# Mutations in an antibody Fv directed at the toxin MazF

The target was the toxin MazF: MNRGELWTVSGGIYAQKPRPALIIQDDLFEASESVTLLPLTSHLTDAPLLRITVEPRSLNGLSHVSQIMVDKLTTVRRVNVGSRMGRVDSETMVAVEQSLAVFLGLAS

The starting Fv, with heavy (HC) and light (LC) chains each numbered sequentially, was: VH: QVQLVQSGAEVKKPGASVKVSCKAFGYTSTDDLAHWVRQAPGQGLEWVGWIDLYDGDTKYAQKFQGRVTMTRDTSISTAYMELSRLRSDDTAVYYCAREDTTTSSTGMDVWGQGTMVTVSS VL: DIQMTQSPSSVSASVGDRVTIACRASQDIYNNLNWYQQRPGKAPQLLIYAASRLASGVPSRFSGSGSGTDFTLTINSLQPEDFATYYCQQYYSQFETFGGGTKLEIK

This is the structural model for those sequences.
Amino acid sequence: MNRGELWTVSGGIYAQKPRPALIIQDDLFEASESVTLLPLTSHLTDAPLLRITVEPRSLNGLSHVSQIMVDKLTTVRRVNVGSRMGRVDSETMVAVEQSLAVFLGLAS
Amino acid sequence: QVQLVQSGAEVKKPGASVKVSCKAFGYTSTDDLAHWVRQAPGQGLEWVGWIDLYDGDTKYAQKFQGRVTMTRDTSISTAYMELSRLRSDDTAVYYCAREDTTTSSTGMDVWGQGTMVTVSS
Amino acid sequence: DIQMTQSPSSVSASVGDRVTIACRASQDIYNNLNWYQQRPGKAPQLLIYAASRLASGVPSRFSGSGSGTDFTLTINSLQPEDFATYYCQQYYSQFETFGGGTKLEIK
């Protein structure tokens, strides 16, 4: 389980698929019993500072256009993380990191 | 523009292994997926699998699971496919193809020239 | 595995004709479908991605449509270079599959 990967999590159910979430914690903490992540939604909204759109493709394992919800940073127990779906590309991770830094008040 | 160049034709006996290489020239990204697709003579395309050039993760079609190994050496921009326990119905042209995951294009947009692998006694 | 069925298996047409090729998935794959062209003796080339979006450099006479299980590739005003075999390919599953192909013969 590494930073930038998409995994299924409990409590985030969309139709026929479990709720996808993006692992955002650094790989240094991969052995932790808790996992910090950003959930994804297929309910698209016009909130460009708080939503990063991801098109479905083989790399990420998504079935529909989805948005990473930057404002929903969440920590769950590792036991609530299911299976690996894939990962996001490096340009998407840069966008997420930039938006997260703004959201958390870390950007100058 | 990326160009993919594959290793030359191979003739093998049943039970042997073959390792096909695919070297990328020009601009490449570690975000690419390297796909392998085969085509038996007179037949359609058959997906063998892909390797994620970033982290080395692989997905293999079920019929090849346990016989195929895909690897990469990013220092020389080269992907490999090794198929073991060859049989006559593995005779095909083996293509490598790249999917650039940094664009909205979701398909295999760059293809190698193909490598003919012939398995005969 | 998700099975992809193409029809017809072959079609003959004249230059200037409009041709349609069908692809059916064994389950709902949303729009997660690509189309490829393979000219004789050549590697395949990407034509259409995400069911309907043209790949870079592909002429506008090519178009894709459909969603769910039923998809169509259309070639308007057929040209001599369009003599090829056409394949659909799903990526809804990370275990991808191709259709059986449709051979287009130009008279």
């Amino acid at each position: 389980m590494n930073r930038g990967e998409l995994w299924t999590v409990s409590g985030g159910i969309y139709a026929q698929k479990p709720r996808p979430a993006l692992i955002i914690q650094d790989d240094l903490f991969e052995a932790s019993e808790s996992v910090t992540l950003l959930p994804l939604t297929s309910h698209l909204t016009d909130a460009p500072l708080l939503r990063i759109t991801v098109e479905p493709r083989s790399l990420n394992g998504l079935s529909h256009v989805s948005q990473i919800m930057v404002d929903k940073l969440t920590t769950v127990r590792r036991v609530n993380v299911g299976s690996r779906m894939g990962r996001v590309d490096s340009e998407t991770m840069v966008a997420v990191e930039q938006s997260l830094a703004v959201f958390l008040g870390l950007a100058s | 523009q990326v160009q993919l160049v594959q290793s030359g034709a191979e003739v093998k006996k049943p039970g042997a292994s073959v390792k096909v290489s695919c070297k990328a020239f020009g601009y490449t990204s570690t975000d690419d997926l390297a796909h392998w697709v085969r085509q038996a003579p007179g037949q359609g395309l058959e997906w063998v699998g892909w390797i994620d050039l970033y982290d080395g993760d692989t997905k293999y079609a079920q019929k090849f699971q346990g016989r195929v190994t895909m690897t990469r050496d990013t220092s020389i921009s080269t992907a490999y496919m090794e198929l073991s326990r060859l049989r006559s119905d593995d005779t095909a042209v083996y293509y490598c193809a790249r999917e650039d995951t940094t664009t909205s294009s979701t398909g295999m947009d760059v293809w190698g020239q193909g490598t003919m692998v012939t398995v005969s006694s | 595995d998700i099975q992809m069925t193409q029809s017809p298996s072959s079609v003959s047409a004249s230059v200037g004709d409009r041709v349609t090729i069908a692809c059916r998935a064994s389950q709902d794959i949303y729009n997660n479908l690509n189309w490829y062209q393979q000219r004789p003796g050549k590697a395949p080339q990407l034509l259409i991605y995400a069911a309907s979006r043209l790949a870079s450099g592909v002429p506008s006479r090519f178009s894709g449509s459909g969603s769910g299980t039923d998809f169509t590739l259309t070639i308007n005003s057929l040209q001599p270079e369009d003599f090829a075999t056409y394949y659909c390919q799903q990526y809804y599953s990370q275990f991808e599959t191709f259709g059986g192909g449709t051979k287009l013969e130009i008279k």

All structures and binding outcomes described here were computed by a predictive model rather than measured.

## Design 1: HC aspartate 31 to tyrosine and HC tyrosine 54 to aspartate

By the model's reckoning, this double mutant was a far weaker binder than the starting Fv, which remained the incumbent. HC Asp31, in CDR-H1, had formed a salt bridge with MazF Arg87 and hydrogen-bonded to MazF Ser90, while HC Tyr54 lay against the same arginine. The variant could not be placed reliably, but losing the carboxylate, the aromatic ring or both plausibly disrupted this patch.

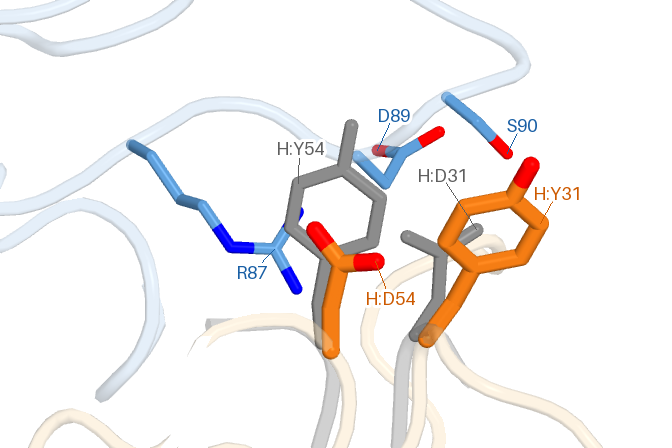
HC aspartate 31 to tyrosine and tyrosine 54 to aspartate, overlaid on the earlier pose, with old side chains gray, new ones orange, and MazF Arg87, Asp89 and Ser90 blue. Throughout, dashed lines are the polar contacts of just the one model drawn; the description keeps to bonds found in a majority of the models.

## Design 2: HC aspartate 31 to phenylalanine, HC glutamate 99 to aspartate, LC tyrosine 91 to tryptophan and LC glutamate 96 to aspartate

Taken together, these mutations severely hurt predicted binding and were discarded. Besides the polar contacts of HC Asp31, they put at risk the hold of HC Glu99 and LC Tyr91 on MazF Arg57, and of LC Glu96 on MazF Ser58. The shorter acids may have fallen short of their partners, although no trustworthy complex emerged to show it.

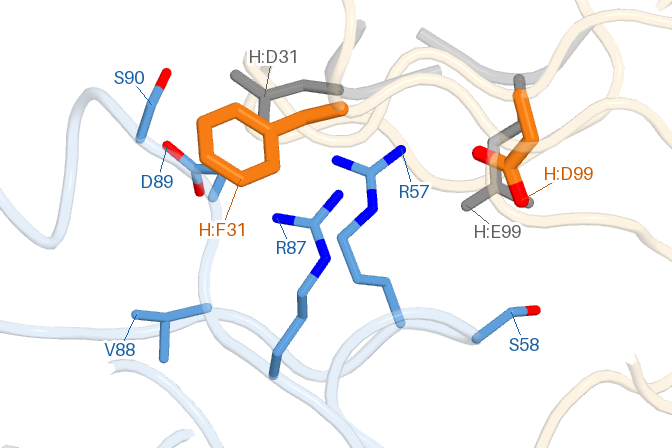
HC aspartate 31 to phenylalanine and glutamate 99 to aspartate, overlaid on the earlier pose with MazF Arg57, Ser58, Arg87 and Ser90.

## Design 3: HC aspartate 100 to glycine and LC tyrosine 30 to serine

These mutations boosted predicted affinity, and the variant became the incumbent. Both sites actually lost contact: HC Gly100 only grazed MazF Arg57, to which the aspartate's backbone had hydrogen-bonded, and LC Ser30 gave up the tyrosine's packing against MazF His64. Other CDR-H3 backbone bonds to the arginine also lapsed. However, HC Glu99 gained hydrogen bonds to MazF Ser58, and LC Arg53 paired with MazF Glu55, suggesting that smaller residues let the loops settle more favorably.

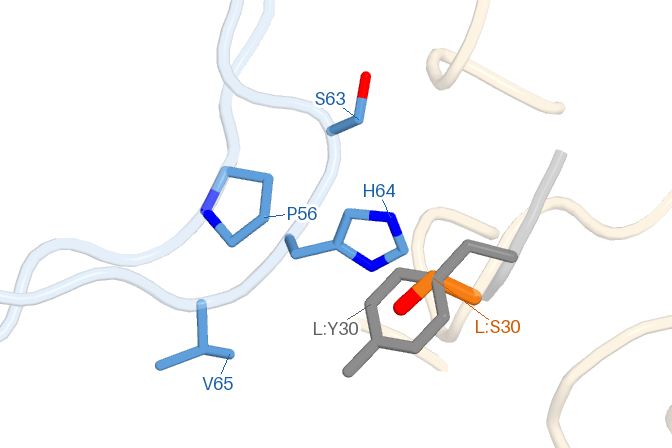
LC tyrosine 30 to serine, with MazF Ser63 and His64.

## Design 4: HC methionine 108 to leucine and LC asparagine 31 to threonine

With this pair on the binder, computed affinity increased relative to the incumbent, and both were retained. Neither position touched MazF consistently, before or after. HC Glu99 gained packing against MazF Ser58, but the contacts offered no clear explanation.

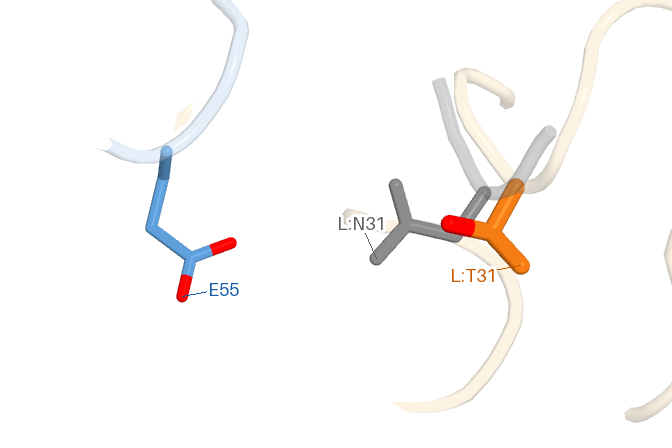
LC asparagine 31 to threonine, with MazF Glu55.

## Design 5: HC leucine 33 to isoleucine, HC aspartate 57 to tryptophan, HC glutamate 99 to tyrosine and LC tyrosine 91 to phenylalanine

The main finding was that this set weakened the modelled interaction, so it was dropped. HC Trp57 lay across MazF Arg84 to Gly86 without the aspartate's salt bridge to Arg84. HC Tyr99 still hydrogen-bonded to MazF Ser58 but offered no charge for MazF Arg57, while HC Ile33 and LC Phe91 packed less extensively than their predecessors. Gains elsewhere, including a salt bridge from HC Asp52 to MazF Arg84, apparently did not compensate.

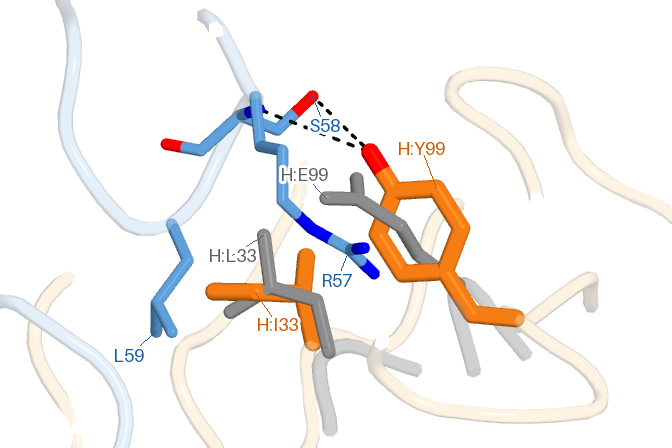
HC glutamate 99 to tyrosine and leucine 33 to isoleucine, with MazF Arg57, Ser58 and Leu59.

## Design 6: HC threonine 28 to isoleucine, HC threonine 102 to lysine, HC serine 104 to lysine and HC serine 105 to valine

The model judged this variant a stronger binder than the incumbent, which it replaced. None of the outgoing residues had held a steady contact. Now the backbones of HC Val105 and HC Gly100 hydrogen-bonded to MazF Arg57, and HC Thr101 rested against MazF Arg57 and Asp89. HC Lys104 brushed MazF Glu91, whereas HC Ile28 and HC Lys102 stayed unengaged. A better-seated CDR-H3 seemed likely, though no single mutation could be credited.

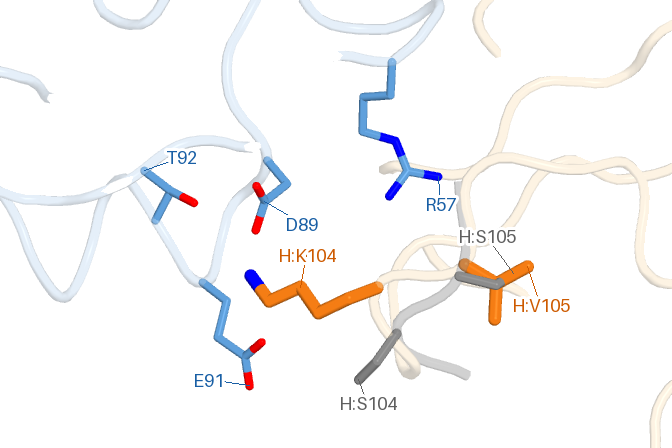
HC serine 104 to lysine and serine 105 to valine, with MazF Arg57, Asp89 and Glu91.

## Design 7: HC glycine 100 to tyrosine and LC asparagine 32 to valine

As for this pair, it hurt predicted binding and was not kept. HC Tyr100 lost the glycine's backbone hydrogen bond to MazF Arg57. LC Val32 still touched MazF Pro56 but, lacking a side-chain amide, no longer bonded to the backbone of MazF Ser63. Either loss could have contributed.

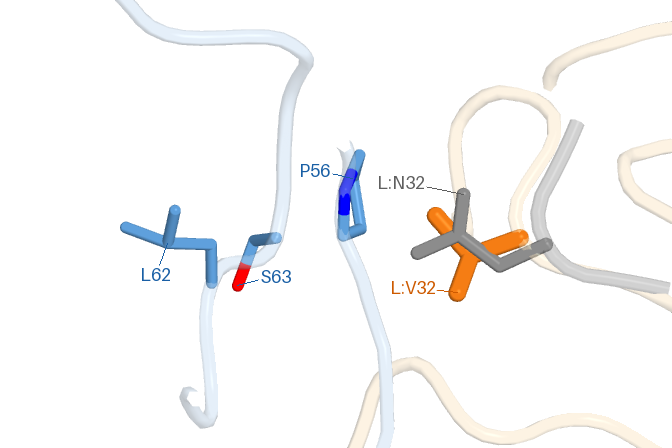
LC asparagine 32 to valine, with MazF Pro56, Leu62 and Ser63.

## Design 8: HC glycine 100 to glutamine, HC threonine 106 to leucine and LC glutamine 94 to isoleucine

These mutations compromised expected affinity, and the incumbent stood. HC Leu106 added packing against MazF Glu55, and LC Ile94 shed only marginal contacts. However, HC Gln100 lost the backbone bond to MazF Arg57, and HC Glu99 stopped hydrogen-bonding to MazF Ser58. Added bulk may have displaced CDR-H3 from its polar partners.

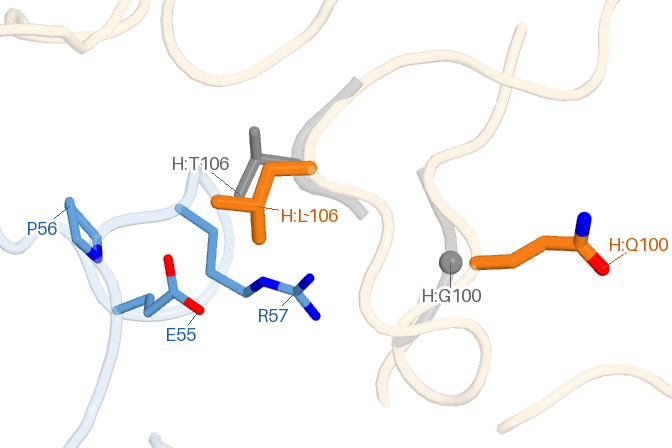
HC threonine 106 to leucine and glycine 100 to glutamine, with MazF Glu55, Pro56 and Arg57.

## Design 9: HC tyrosine 54 to tryptophan, HC aspartate 55 to tryptophan and LC glutamate 96 to leucine

With these mutations in place, predicted affinity rose above the incumbent's, and all were carried forward. HC Asp55 had paired with MazF Arg84 but sat near the like charge of MazF Glu5. The neutral tryptophan instead packed against MazF Glu5 and Arg87, plausibly relieving repulsion while covering more of these strands. The gain came even though HC Trp54 and LC Leu96 made only glancing contact and HC Glu99 lost its salt bridge to MazF Arg57.

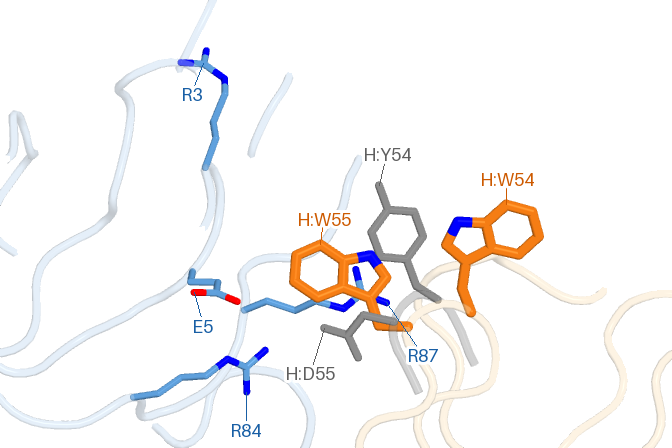
HC aspartate 55 to tryptophan and tyrosine 54 to tryptophan, with MazF Glu5, Arg84 and Arg87.

## Design 10: HC tryptophan 55 to tyrosine and LC tyrosine 92 to asparagine

The essential result was a weaker modelled interaction, and the pair was rejected. The smaller ring of HC Tyr55 covered MazF Arg87 but no longer Glu5. LC Asn92 kept a backbone hydrogen bond to MazF Ser63 while forfeiting the tyrosine's packing there and its hold on MazF His64. Reduced coverage at either site was a likely cause.

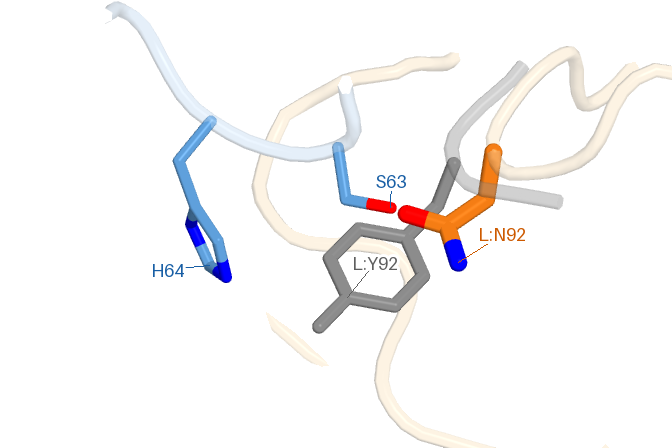
LC tyrosine 92 to asparagine, with MazF Ser63 and His64.

## Design 11: HC aspartate 52 to tryptophan, HC tryptophan 55 to aspartate, HC lysine 104 to asparagine and LC tyrosine 92 to serine

In the model's estimation, this variant bound about as well as the incumbent, which was retained. The CDR-H2 positions traded roles: HC Asp55 took over the salt bridge to MazF Arg87, and HC Trp52 spread over MazF Leu59, Arg87 and Asp89. The new packing may have offset the slight contact left at LC Ser92 and the loss of salt bridges from HC Lys104 to MazF Glu91 and from HC Asp31 to MazF Arg87.

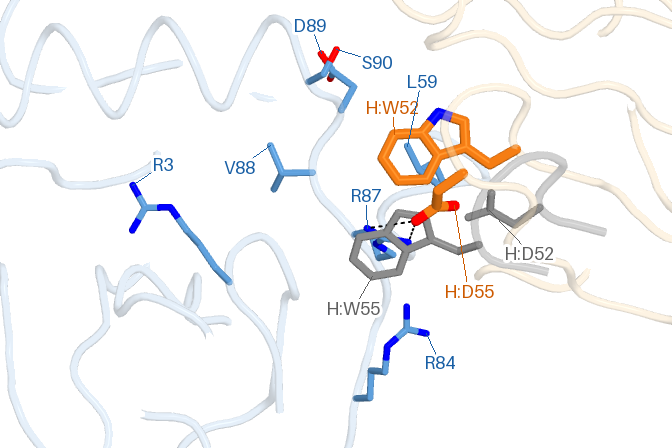
HC aspartate 52 to tryptophan and tryptophan 55 to aspartate, with MazF Leu59, Arg87 and Asp89.

## Design 12: HC aspartate 31 to proline and HC leucine 33 to phenylalanine

This pair, for its part, greatly hurt predicted binding and was discarded. No dependable pose was obtained. Proline could not supply the aspartate's polar bonds to MazF Arg87 and Ser90, and phenylalanine may have been too large for the leucine's place against MazF Ser58 and Leu59.

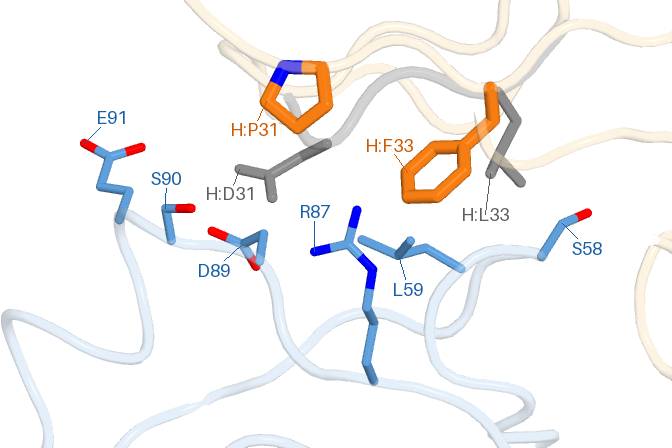
HC aspartate 31 to proline and leucine 33 to phenylalanine, overlaid on the earlier pose with MazF Ser58, Leu59, Arg87 and Ser90.

## Design 13: HC leucine 33 to glycine and LC tyrosine 91 to aspartate

These mutations sharply compromised computed affinity and were not adopted. The binding geometry became uncertain, but both removed nonpolar surface that had met the same target loop: HC Leu33 at MazF Ser58 and Leu59, and LC Tyr91 at MazF Pro56. A cavity and a poorly solvated charge were plausible consequences.

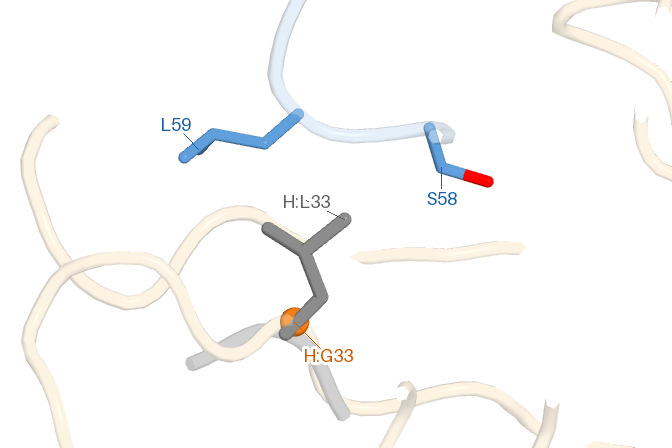
HC leucine 33 to glycine, overlaid on the earlier pose with MazF Ser58 and Leu59.

## Design 14: HC tryptophan 55 to tyrosine and LC asparagine 32 to serine

With this pair on the binder, predicted affinity fell far below that of the incumbent, which stayed. HC Tyr55 again lost contact with MazF Glu5, and the shorter LC Ser32 missed the hydrogen bond to the backbone of MazF Ser63. Design 10 shared the HC mutation and suffered less, suggesting that the LC mutation here was the costlier of the two LC changes.

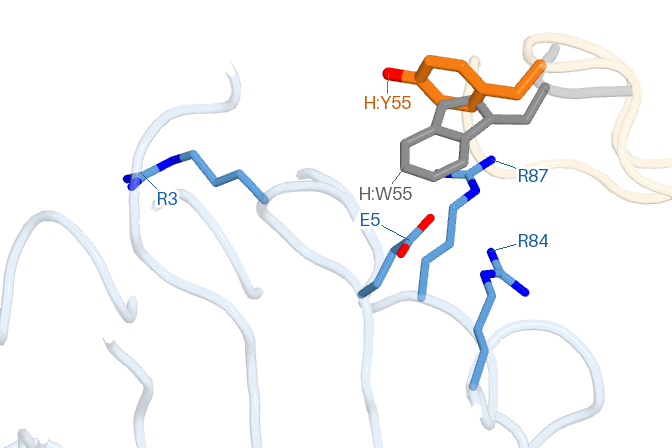
HC tryptophan 55 to tyrosine, with MazF Glu5, Arg84 and Arg87.

## Design 15: HC leucine 33 to threonine and LC tyrosine 92 to arginine

The key observation was that these mutations greatly weakened the predicted interaction, and neither was kept. HC Thr33 reached MazF Leu59 but not Ser58, and LC Arg92 engaged MazF Ser63 but not His64. HC Trp55 also slipped off MazF Glu5. New hydrogen bonds elsewhere seemingly could not replace the lost packing.

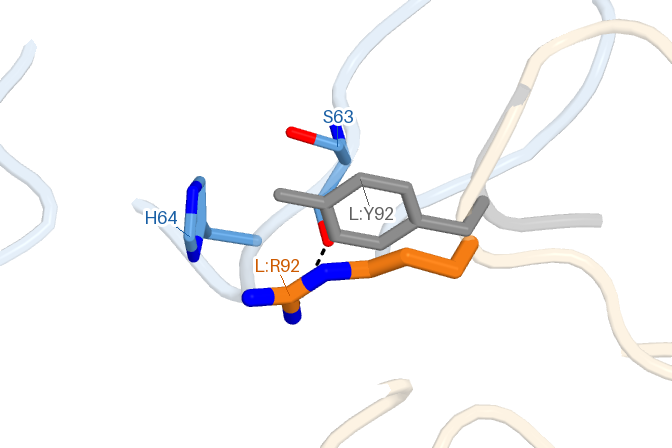
LC tyrosine 92 to arginine, with MazF Ser63 and His64.

## The final design and the preferences of MazF

Design 9, which included the mutations of designs 3, 4 and 6, was best overall, with a confidently modelled interface and far stronger predicted binding than the starting Fv.

Its sequence was: VH: QVQLVQSGAEVKKPGASVKVSCKAFGYISTDDLAHWVRQAPGQGLEWVGWIDLWWGDTKYAQKFQGRVTMTRDTSISTAYMELSRLRSDDTAVYYCAREGTKTKVTGLDVWGQGTMVTVSS VL: DIQMTQSPSSVSASVGDRVTIACRASQDISTNLNWYQQRPGKAPQLLIYAASRLASGVPSRFSGSGSGTDFTLTINSLQPEDFATYYCQQYYSQFLTFGGGTKLEIK

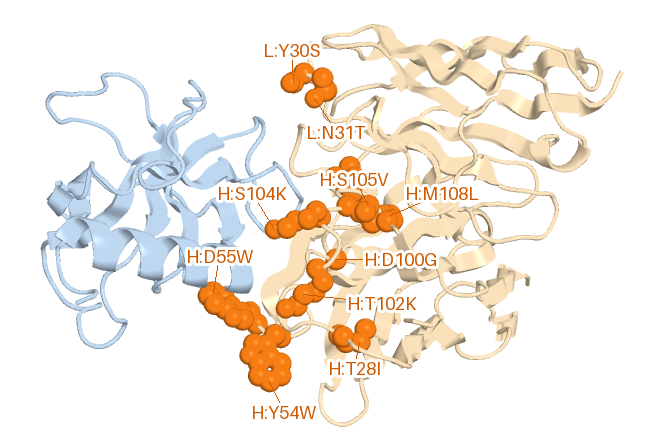
The final complex, with MazF pale blue, the Fv pale orange and side chains differing from the start as orange spheres.

Because mutations always came in groups, preferences at single positions remained inferences. Around MazF Arg84 and Arg87, the predictions favored acids combined with a broad aromatic: HC Asp31, Asp52 and Asp57, with HC Trp55 beside MazF Glu5. The acid and tryptophan at HC positions 52 and 55 appeared able to swap.

Along the MazF loop from Glu55 to His64, they favored a fitted aliphatic residue at HC Leu33, hydrogen-bonding side chains at HC Glu99 and LC Asn32, and aromatics at LC Tyr91 and Tyr92. MazF Arg57 was held by CDR-H3 backbone at HC Gly100 and Val105, while the basic LC Arg53 and HC Lys104 complemented MazF Glu55 and Glu91.

The predictions disfavored designs that replaced HC Asp31, HC Leu33 or LC Asn32, put a bulky residue at HC position 100, or reduced HC Trp55 to tyrosine.